# Varying a minibinder against a nuclear transport factor 2 family protein

The target was a nuclear transport factor 2 family protein from Actinomycetes, possibly a single domain of it. Its site combined helices bearing nonpolar side chains with loops carrying several acidic residues.

Target sequence: MTVAEHTTGRFPAEAAVARYFAAIAGRDALAWAENFAADGRSEDPVGGEPVVGREALRAFQQGIFDAFPVMSLRPVTHYYGGHQAAVTWTGHVEADGRGADFDGVNTYEVGADGLIIRQKAFWDMAGVQQQLSQA

Starting minibinder, 77 residues: MSEPEKRARAVLAEGEKVLRKLRRSPTVAAVGLRWLVVIRLLRKVAKELEGKGYEELEREIRRAIRELEEAFEAHIQ

Co-folded model of the target and the binder:
């Protein structure tokens, strides 16, 4: 292994991305929100009004857990550059005896302190709703 | 006010905010995940109230769900 191969093994956003998915897996809305900067924001999906600030983020994520007794989000491919990341994922949700499978991409901008400044999610919310509406 | 009623009123208030945003927005994406969450939470609180003497509140919740669904459908036609 050359020295050049060692210099790219540490990405500033790597830990924040790992914490993001781990908090969802653990259904821990407080841990999820604390992984954001104090004025951090989530756009989910992109195009909507962002959720800004840790208490708003905590309440938002808790609402998702309350709405979906079964929820999983599994990262697939990670791309890092500077203090940013793009991560593809697959997701599954269940509520009221109905379920939906979907996928998407998240992007992350992470501060010098290792906390998420901005997270964006690209996915088809209308398509998920259609699956959840089927009898 | 009882705890179930407090929860229901809070979710109704959130649903009203989402409905207003959806109606003034050019795409469903503008309300995003909030719509998906609030519609599910409204159904959840309606179930929590069943058989407990909250018939008027249950009707209010069903109306909110219908309005949210109709506004959503108007965007995807």
């Amino acid at each position: 292994m050359t020295v050049a191969e060692h210099t790219t093994g540490r990405f500033p956003a790597e830990a924040a991305v790992a914490r993001y998915f781990a908090a969802i897996a653990g259904r821990d809305a407080l841990a999820w929100a604390e992984n954001f900067a104090a004025d951090g924001r989530s756009e989910d999906p992109v195009g909507g009004e962002p959720v800004v600030g840790r208490e708003a983020l905590r309440a938002f994520q808790q609402g998702i857990f309350d709405a979906f007794p079964v929820m999983s989000l599994r990262p697939v491919t990670h791309y890092y550059g500077g203090h940013q990341a793009a991560v593809t994922w697959t997701g599954h949700v269940e509520a009221d005896g109905r379920g939906a499978d979907f996928d998407g991409v998240n992007t992350y901008e992470v501060g010098a302190d290792g906390l998420i400044i901005r997270q964006k999610a690209f996915w088809d919310m209308a398509g998920v709703q259609q699956q959840l509406s089927q009898a | 006010m009882s705890e179930p009623e407090k929860r229901a009123r809070a979710v109704l208030a959130e649903g009203e905010k989402v409905l207003r945003k959806l109606r003034r927005s050019p795409t469903v994406a503008a309300v995003g995940l909030r719509w998906l969450v609030v519609i599910r939470l409204l159904r959840k609180v309606a179930k929590e109230l069943e058989g407990k003497g909250y018939e008027e509140l249950e009707r209010e919740i069903r109306r909110a769900i219908r309005e949210l669904e109709e506004a959503f459908e108007a965007h995807i036609q």

The binder's second helix lay against target Phe60, Ile64, Ala67, Phe68, Trp123 and Met125, while the loop before it met target Gly48 and Glu49. All structures and binding outcomes here were predicted, not measured. Each round made one mutation in the parent, meaning the best design up to that point.

## The middle of the second helix

Round 1 put glutamine in place of binder Leu36, and judged against the parent, the predicted hold on the target was looser. Leucine had rested against target Phe68, Met125 and Gln129. The variant could not be placed reliably, but a polar amide plausibly suited this largely greasy patch poorly.

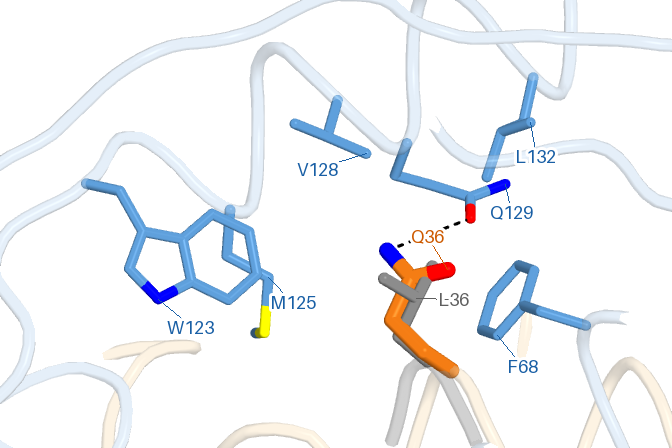
Glutamine (orange) in place of binder Leu36 (gray), with target residues in blue, including Phe68, Met125 and Gln129. Throughout, dashed lines are the polar contacts of just the one model drawn; the text counts only contacts that most of the models share.

In round 2, incorporating valine in place of binder Leu36 was predicted to reduce affinity. Again no dependable bound structure emerged. Valine is nonpolar but shorter than leucine and less at home in a helix, so greasiness alone seemed insufficient. Leu36 stayed.

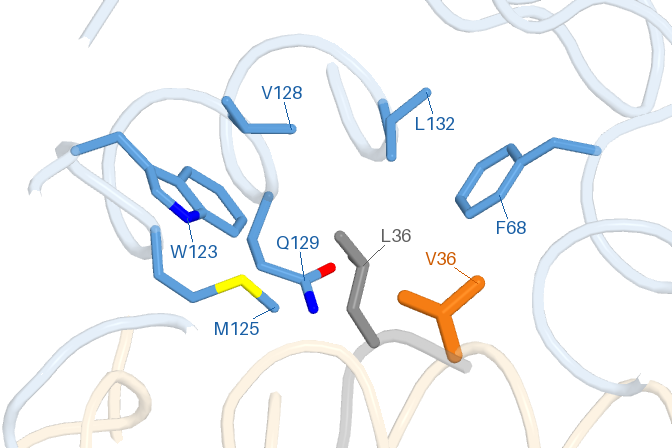
Valine in place of binder Leu36, with target Phe68, Trp123, Met125 and Gln129.

## The flanks of the interface

Round 3, with glycine in place of binder Lys47, gave predicted binding on par with the parent. Neither residue made lasting contact with the target from this spot far along the second helix. Binder Ala29 gained a contact with target Gly47, to no evident benefit.

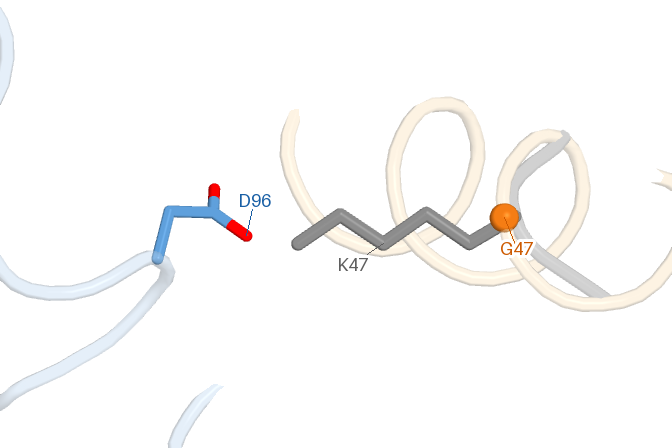
Glycine in place of binder Lys47, with target Asp96.

With asparagine in place of binder Lys47 in round 4, the modelled hold was neither firmer nor looser. Asparagine only grazed target Asp96. Elsewhere, binder Ala29 met target Gly47, while binder Leu33 lost its backbone hydrogen bond to target Asp44 and binder Arg34 stopped leaning on target Glu49.

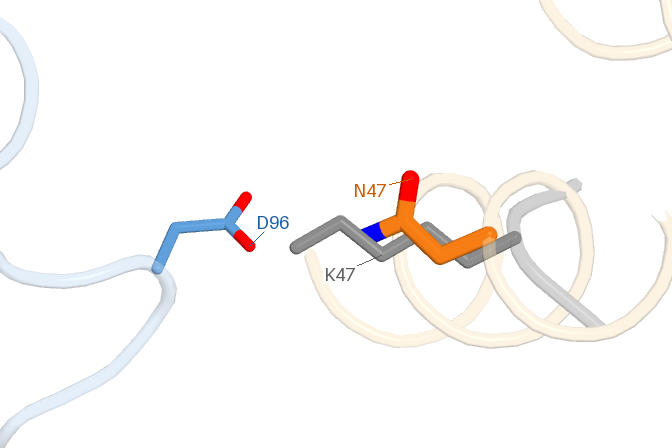
Asparagine in place of binder Lys47, with target Asp96.

In round 5, serine in place of binder Val28 was not expected to alter affinity appreciably. This loop valine had touched target Met125, whereas the small, polar serine found no consistent partner. Binder Arg34 also lost its contacts with target Glu49, suggesting that these interactions contributed little.

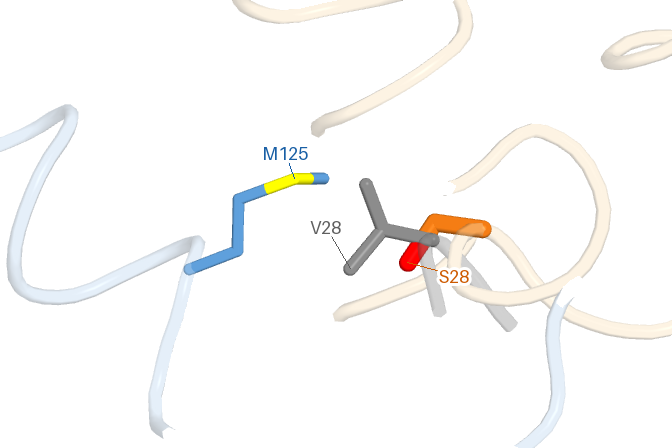
Serine in place of binder Val28, with target Met125.

Round 6 put lysine in place of binder Ala29, and computed binding was about level with the parent's. Lysine kept the backbone hydrogen bond to target Gly48, which needs no particular side chain, and added contact with target Gly47.

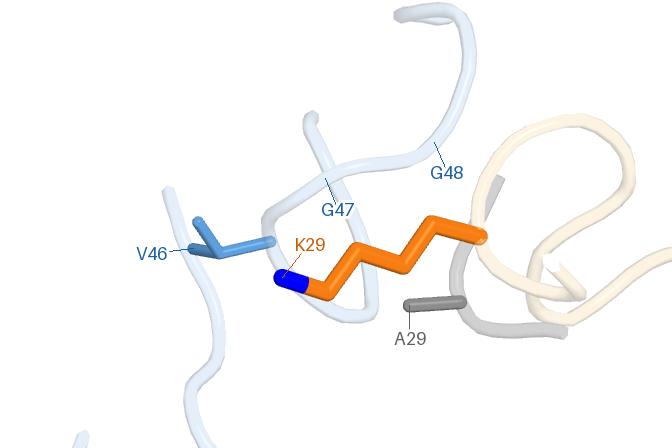
Lysine in place of binder Ala29, with target Val46, Gly47 and Gly48.

Round 7 tried alanine in place of binder Lys47, leaving the predicted grip much the same. Like lysine, alanine did not engage the target consistently. Binder Ala29 gained contact with target Gly47, and binder Arg34 no longer rested on target Glu49. The starting design remained the parent.

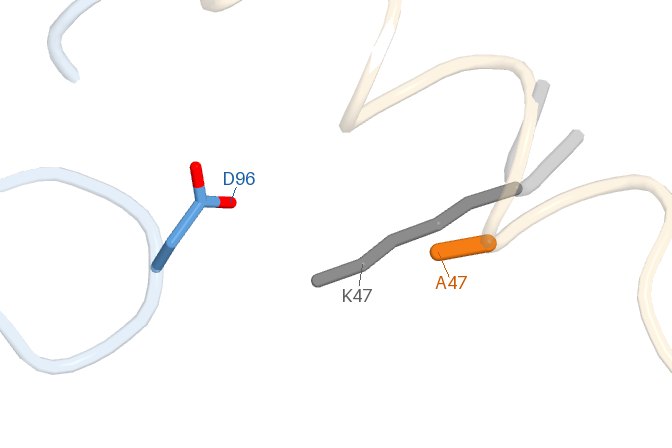
Alanine in place of binder Lys47, with target Asp96.

## The inward face of the second helix

In round 8, incorporating threonine in place of binder Leu33 was predicted to boost affinity. Leucine had lain against target Asp44, Phe60, Ile64 and Trp123, with a hydrogen bond between its backbone and that of Asp44. Threonine kept the Phe60 and Ile64 contacts and bonded to the Asp44 backbone through its side chain. Having both a hydroxyl and a methyl group, it probably suited this border between polar loop and nonpolar helix.

Other shifts may have contributed. Binder Ala29 met target Gly47, binder Val37 reached target Ala67, and binder Arg43 formed a salt bridge with target Asp96, although binder Arg34 let go of target Glu49. The Thr33 variant became the parent.

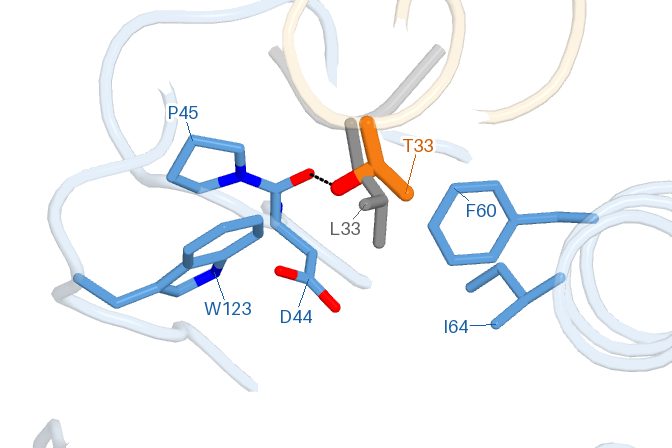
Threonine in place of binder Leu33, with target Asp44, Phe60, Ile64 and Trp123.

Round 9 put histidine in place of binder Val37, and the variant was computed to bind far more loosely than the parent. Valine had fitted against target Gly63, Ile64 and Ala67, where the small glycine and alanine let helices approach closely. No trustworthy arrangement was found for the variant, but a bulky, polar ring probably could not fit there.

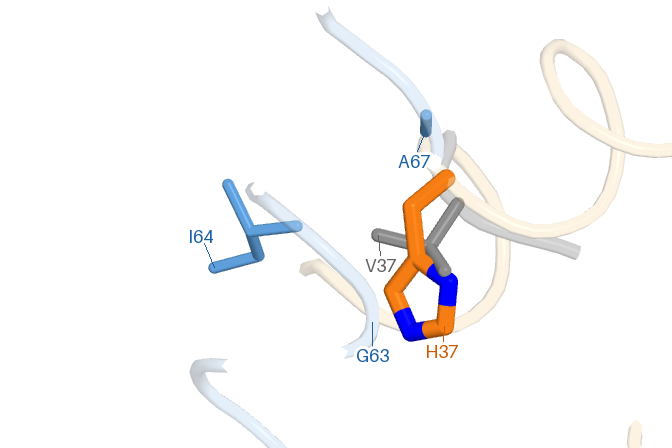
Histidine in place of binder Val37, with target Gly63, Ile64 and Ala67.

Round 10 put alanine in place of binder Arg40, and judged against the parent, the predicted hold was firmer. Arginine had contacted target Ala67, Phe68, Ala95 and Leu132 and hydrogen-bonded to target Gln129. Alanine retained only Ala67 and Phe68, and the salt bridge from binder Arg43 to target Asp96 disappeared.

However, binder Thr33 gained further hydrogen bonding with target Asp44, and binder Leu36 reached target Val128. Removing bulk may have let the whole helix settle more snugly. Ala40 joined Thr33 in the parent.

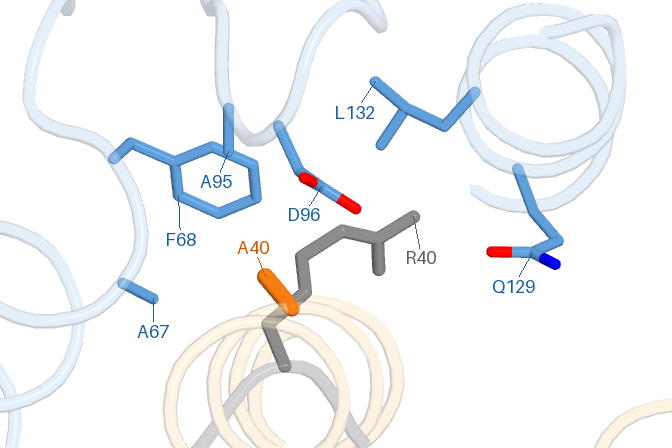
Alanine in place of binder Arg40, with target Ala67, Phe68, Ala95, Gln129 and Leu132.

## The charged rim

In round 11, serine in place of binder Lys47 was predicted to leave affinity essentially unchanged. In this parent the lysine formed a salt bridge with target Asp96, which serine merely brushed. Exposed ion pairs compete with water, which may explain why this one was dispensable.

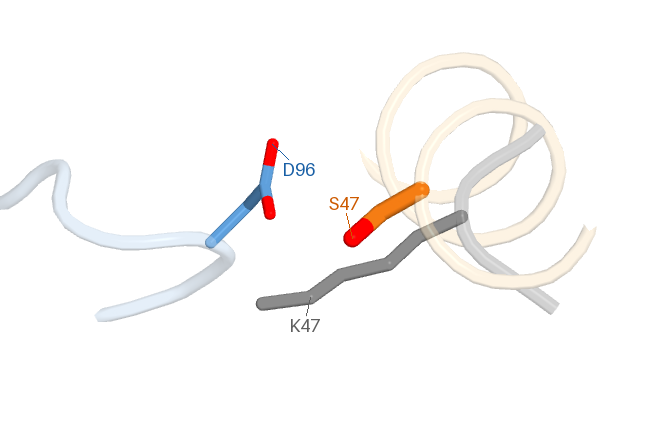
Serine in place of binder Lys47, with target Asp96.

Round 12, with alanine in place of binder Lys44, gave modelled binding comparable to the parent's. The lysine's hydrogen bond to the backbone of target Asp66 vanished, as did a bond from binder Thr33 to target Asp44. Neither appeared essential.

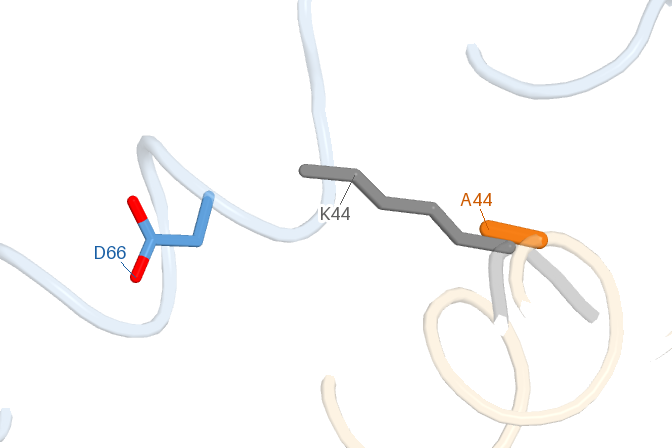
Alanine in place of binder Lys44, with target Asp66.

With glutamine in place of binder Arg43 in round 13, the predicted hold was looser. Arginine had lain against target Arg98 despite their shared positive charge. Glutamine only skimmed target Asp96 and Arg98, while binder Lys21 gained packing against target Glu49. Arginines can stack, so the lost contact may have outweighed any relief from repulsion. The parent stayed unchanged.

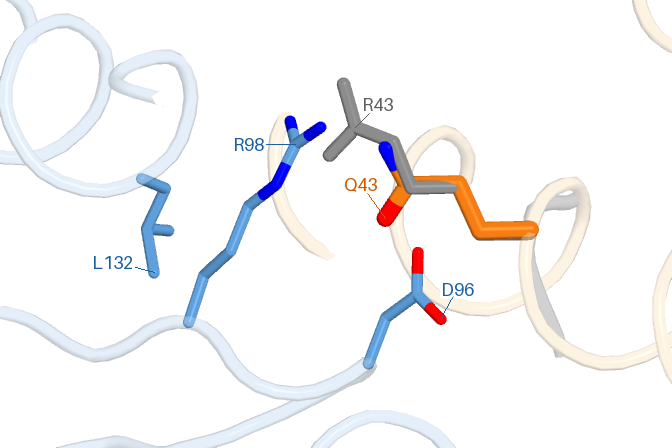
Glutamine in place of binder Arg43, with target Asp96, Arg98 and Leu132.

## The nonpolar centre and its neighbouring loop

In round 14, incorporating aspartate in place of binder Val37 was predicted to reduce affinity sharply. Of valine's target partners, Gly63, Ile64 and Ala67, aspartate kept only Ile64. Binder Thr33 lost its side-chain hydrogen bonding to target Asp44 and its contact with target Ile64, resting instead against target Asp44 and Trp123. Burying a charge was probably costly, and as with histidine, the spot seemed to need something compact and nonpolar.

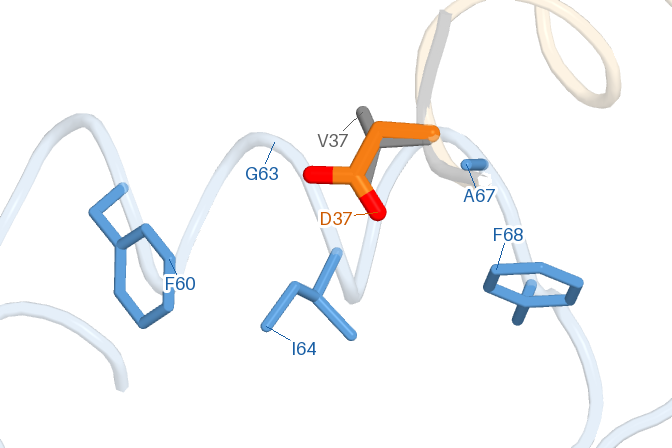
Aspartate in place of binder Val37, with target Gly63, Ile64 and Ala67.

Round 15 put leucine in place of binder Ala40, and computed binding was far weaker than the parent's. Leucine touched target Ala95 as well as Ala67 and Phe68, but its neighbours shifted. Binder Leu36 traded target Trp123 for Phe68, binder Val28 left target Met125, and binder Thr33 lost a hydrogen bond to target Asp44. Like arginine, leucine may have propped the helix out of position.

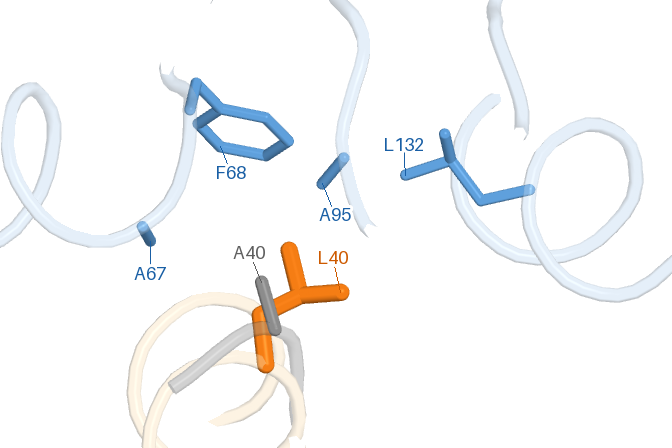
Leucine in place of binder Ala40, with target Ala67, Phe68, Ala95 and Leu132.

Round 16 tried alanine in place of binder Leu36, and against the parent, the modelled hold was much looser. Leucine had spanned target Trp123, Met125, Val128 and Gln129, whereas alanine scarcely reached target Phe68 and Gln129. Binder Thr33 also lost a hydrogen bond to target Asp44. Together with glutamine and valine, this suggested that the position needed both length and nonpolar character.

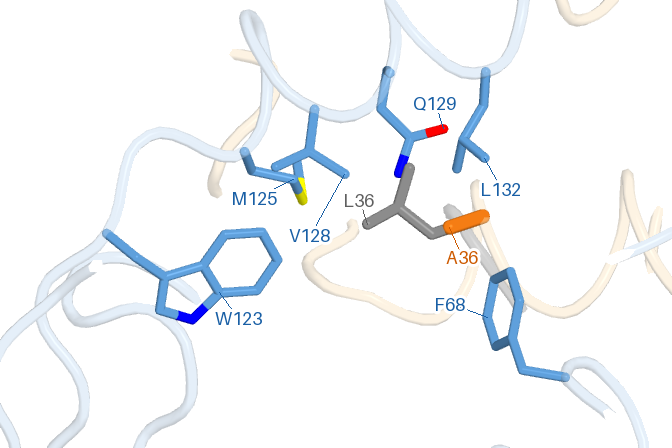
Alanine in place of binder Leu36, with target Phe68, Trp123, Met125, Val128 and Gln129.

In round 17, incorporating glutamine in place of binder Ala29 was predicted to raise affinity. Alanine had touched target Gly47 and shared a backbone hydrogen bond with target Gly48. Glutamine gave up that bond, lay against target Pro45 and Gly47, and hydrogen-bonded to the backbones of target Val46 and Trp123.

Its amide thus appeared to bridge separate target loops, which lysine had not done in an earlier parent. That may have outweighed binder Thr33 losing some bonding to target Asp44 and binder Trp35 leaving target Gln129. Gln29 was kept.

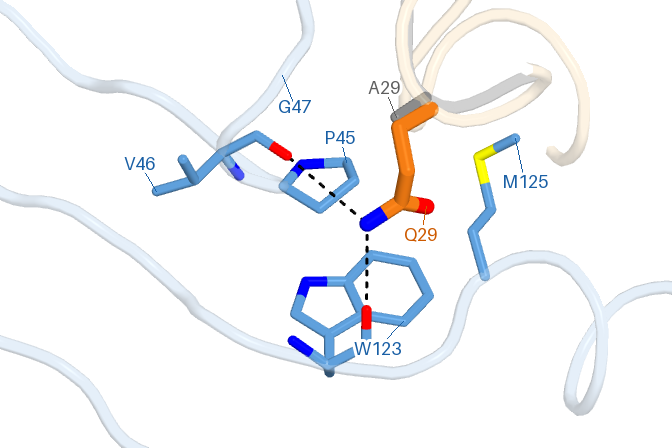
Glutamine in place of binder Ala29, with target Pro45, Val46, Gly47 and Trp123.

## The interface as a whole

The best design combined Gln29, Thr33 and Ala40, and its predicted binding ranked far above that of the start.

Final sequence: MSEPEKRARAVLAEGEKVLRKLRRSPTVQAVGTRWLVVIALLRKVAKELEGKGYEELEREIRRAIRELEEAFEAHIQ

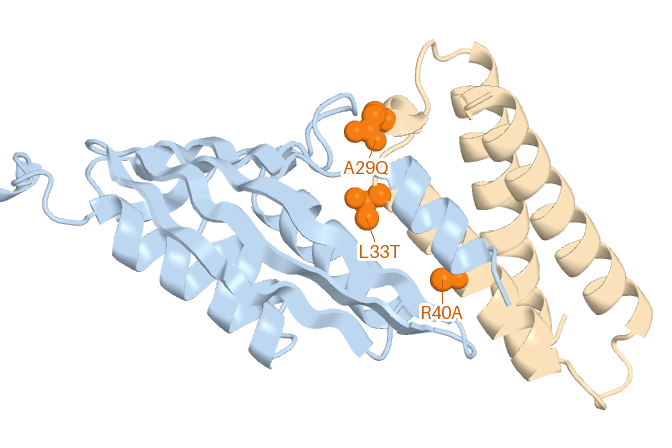
The final complex, with the target pale blue, the binder pale orange and side chains that differ from the start as orange spheres.

The predictions favored a binder whose second helix sat close against the target. That meant a long nonpolar side chain at binder position 36, a compact nonpolar one at 37 and a very small one at 40, supplied here by leucine, valine and alanine. Beside this centre, they favored side chains able to hydrogen-bond to the target's loop backbones, threonine at 33 and glutamine at 29. On the rim, arginine was preferred to glutamine at 43, while binder positions 28, 44 and 47 tolerated the replacements tried.

The changes to avoid, by these predictions, were shortening binder Leu36 or making it polar, placing a polar ring or a charge at 37, and adding bulk at 40, even when the larger residue touched more of the target.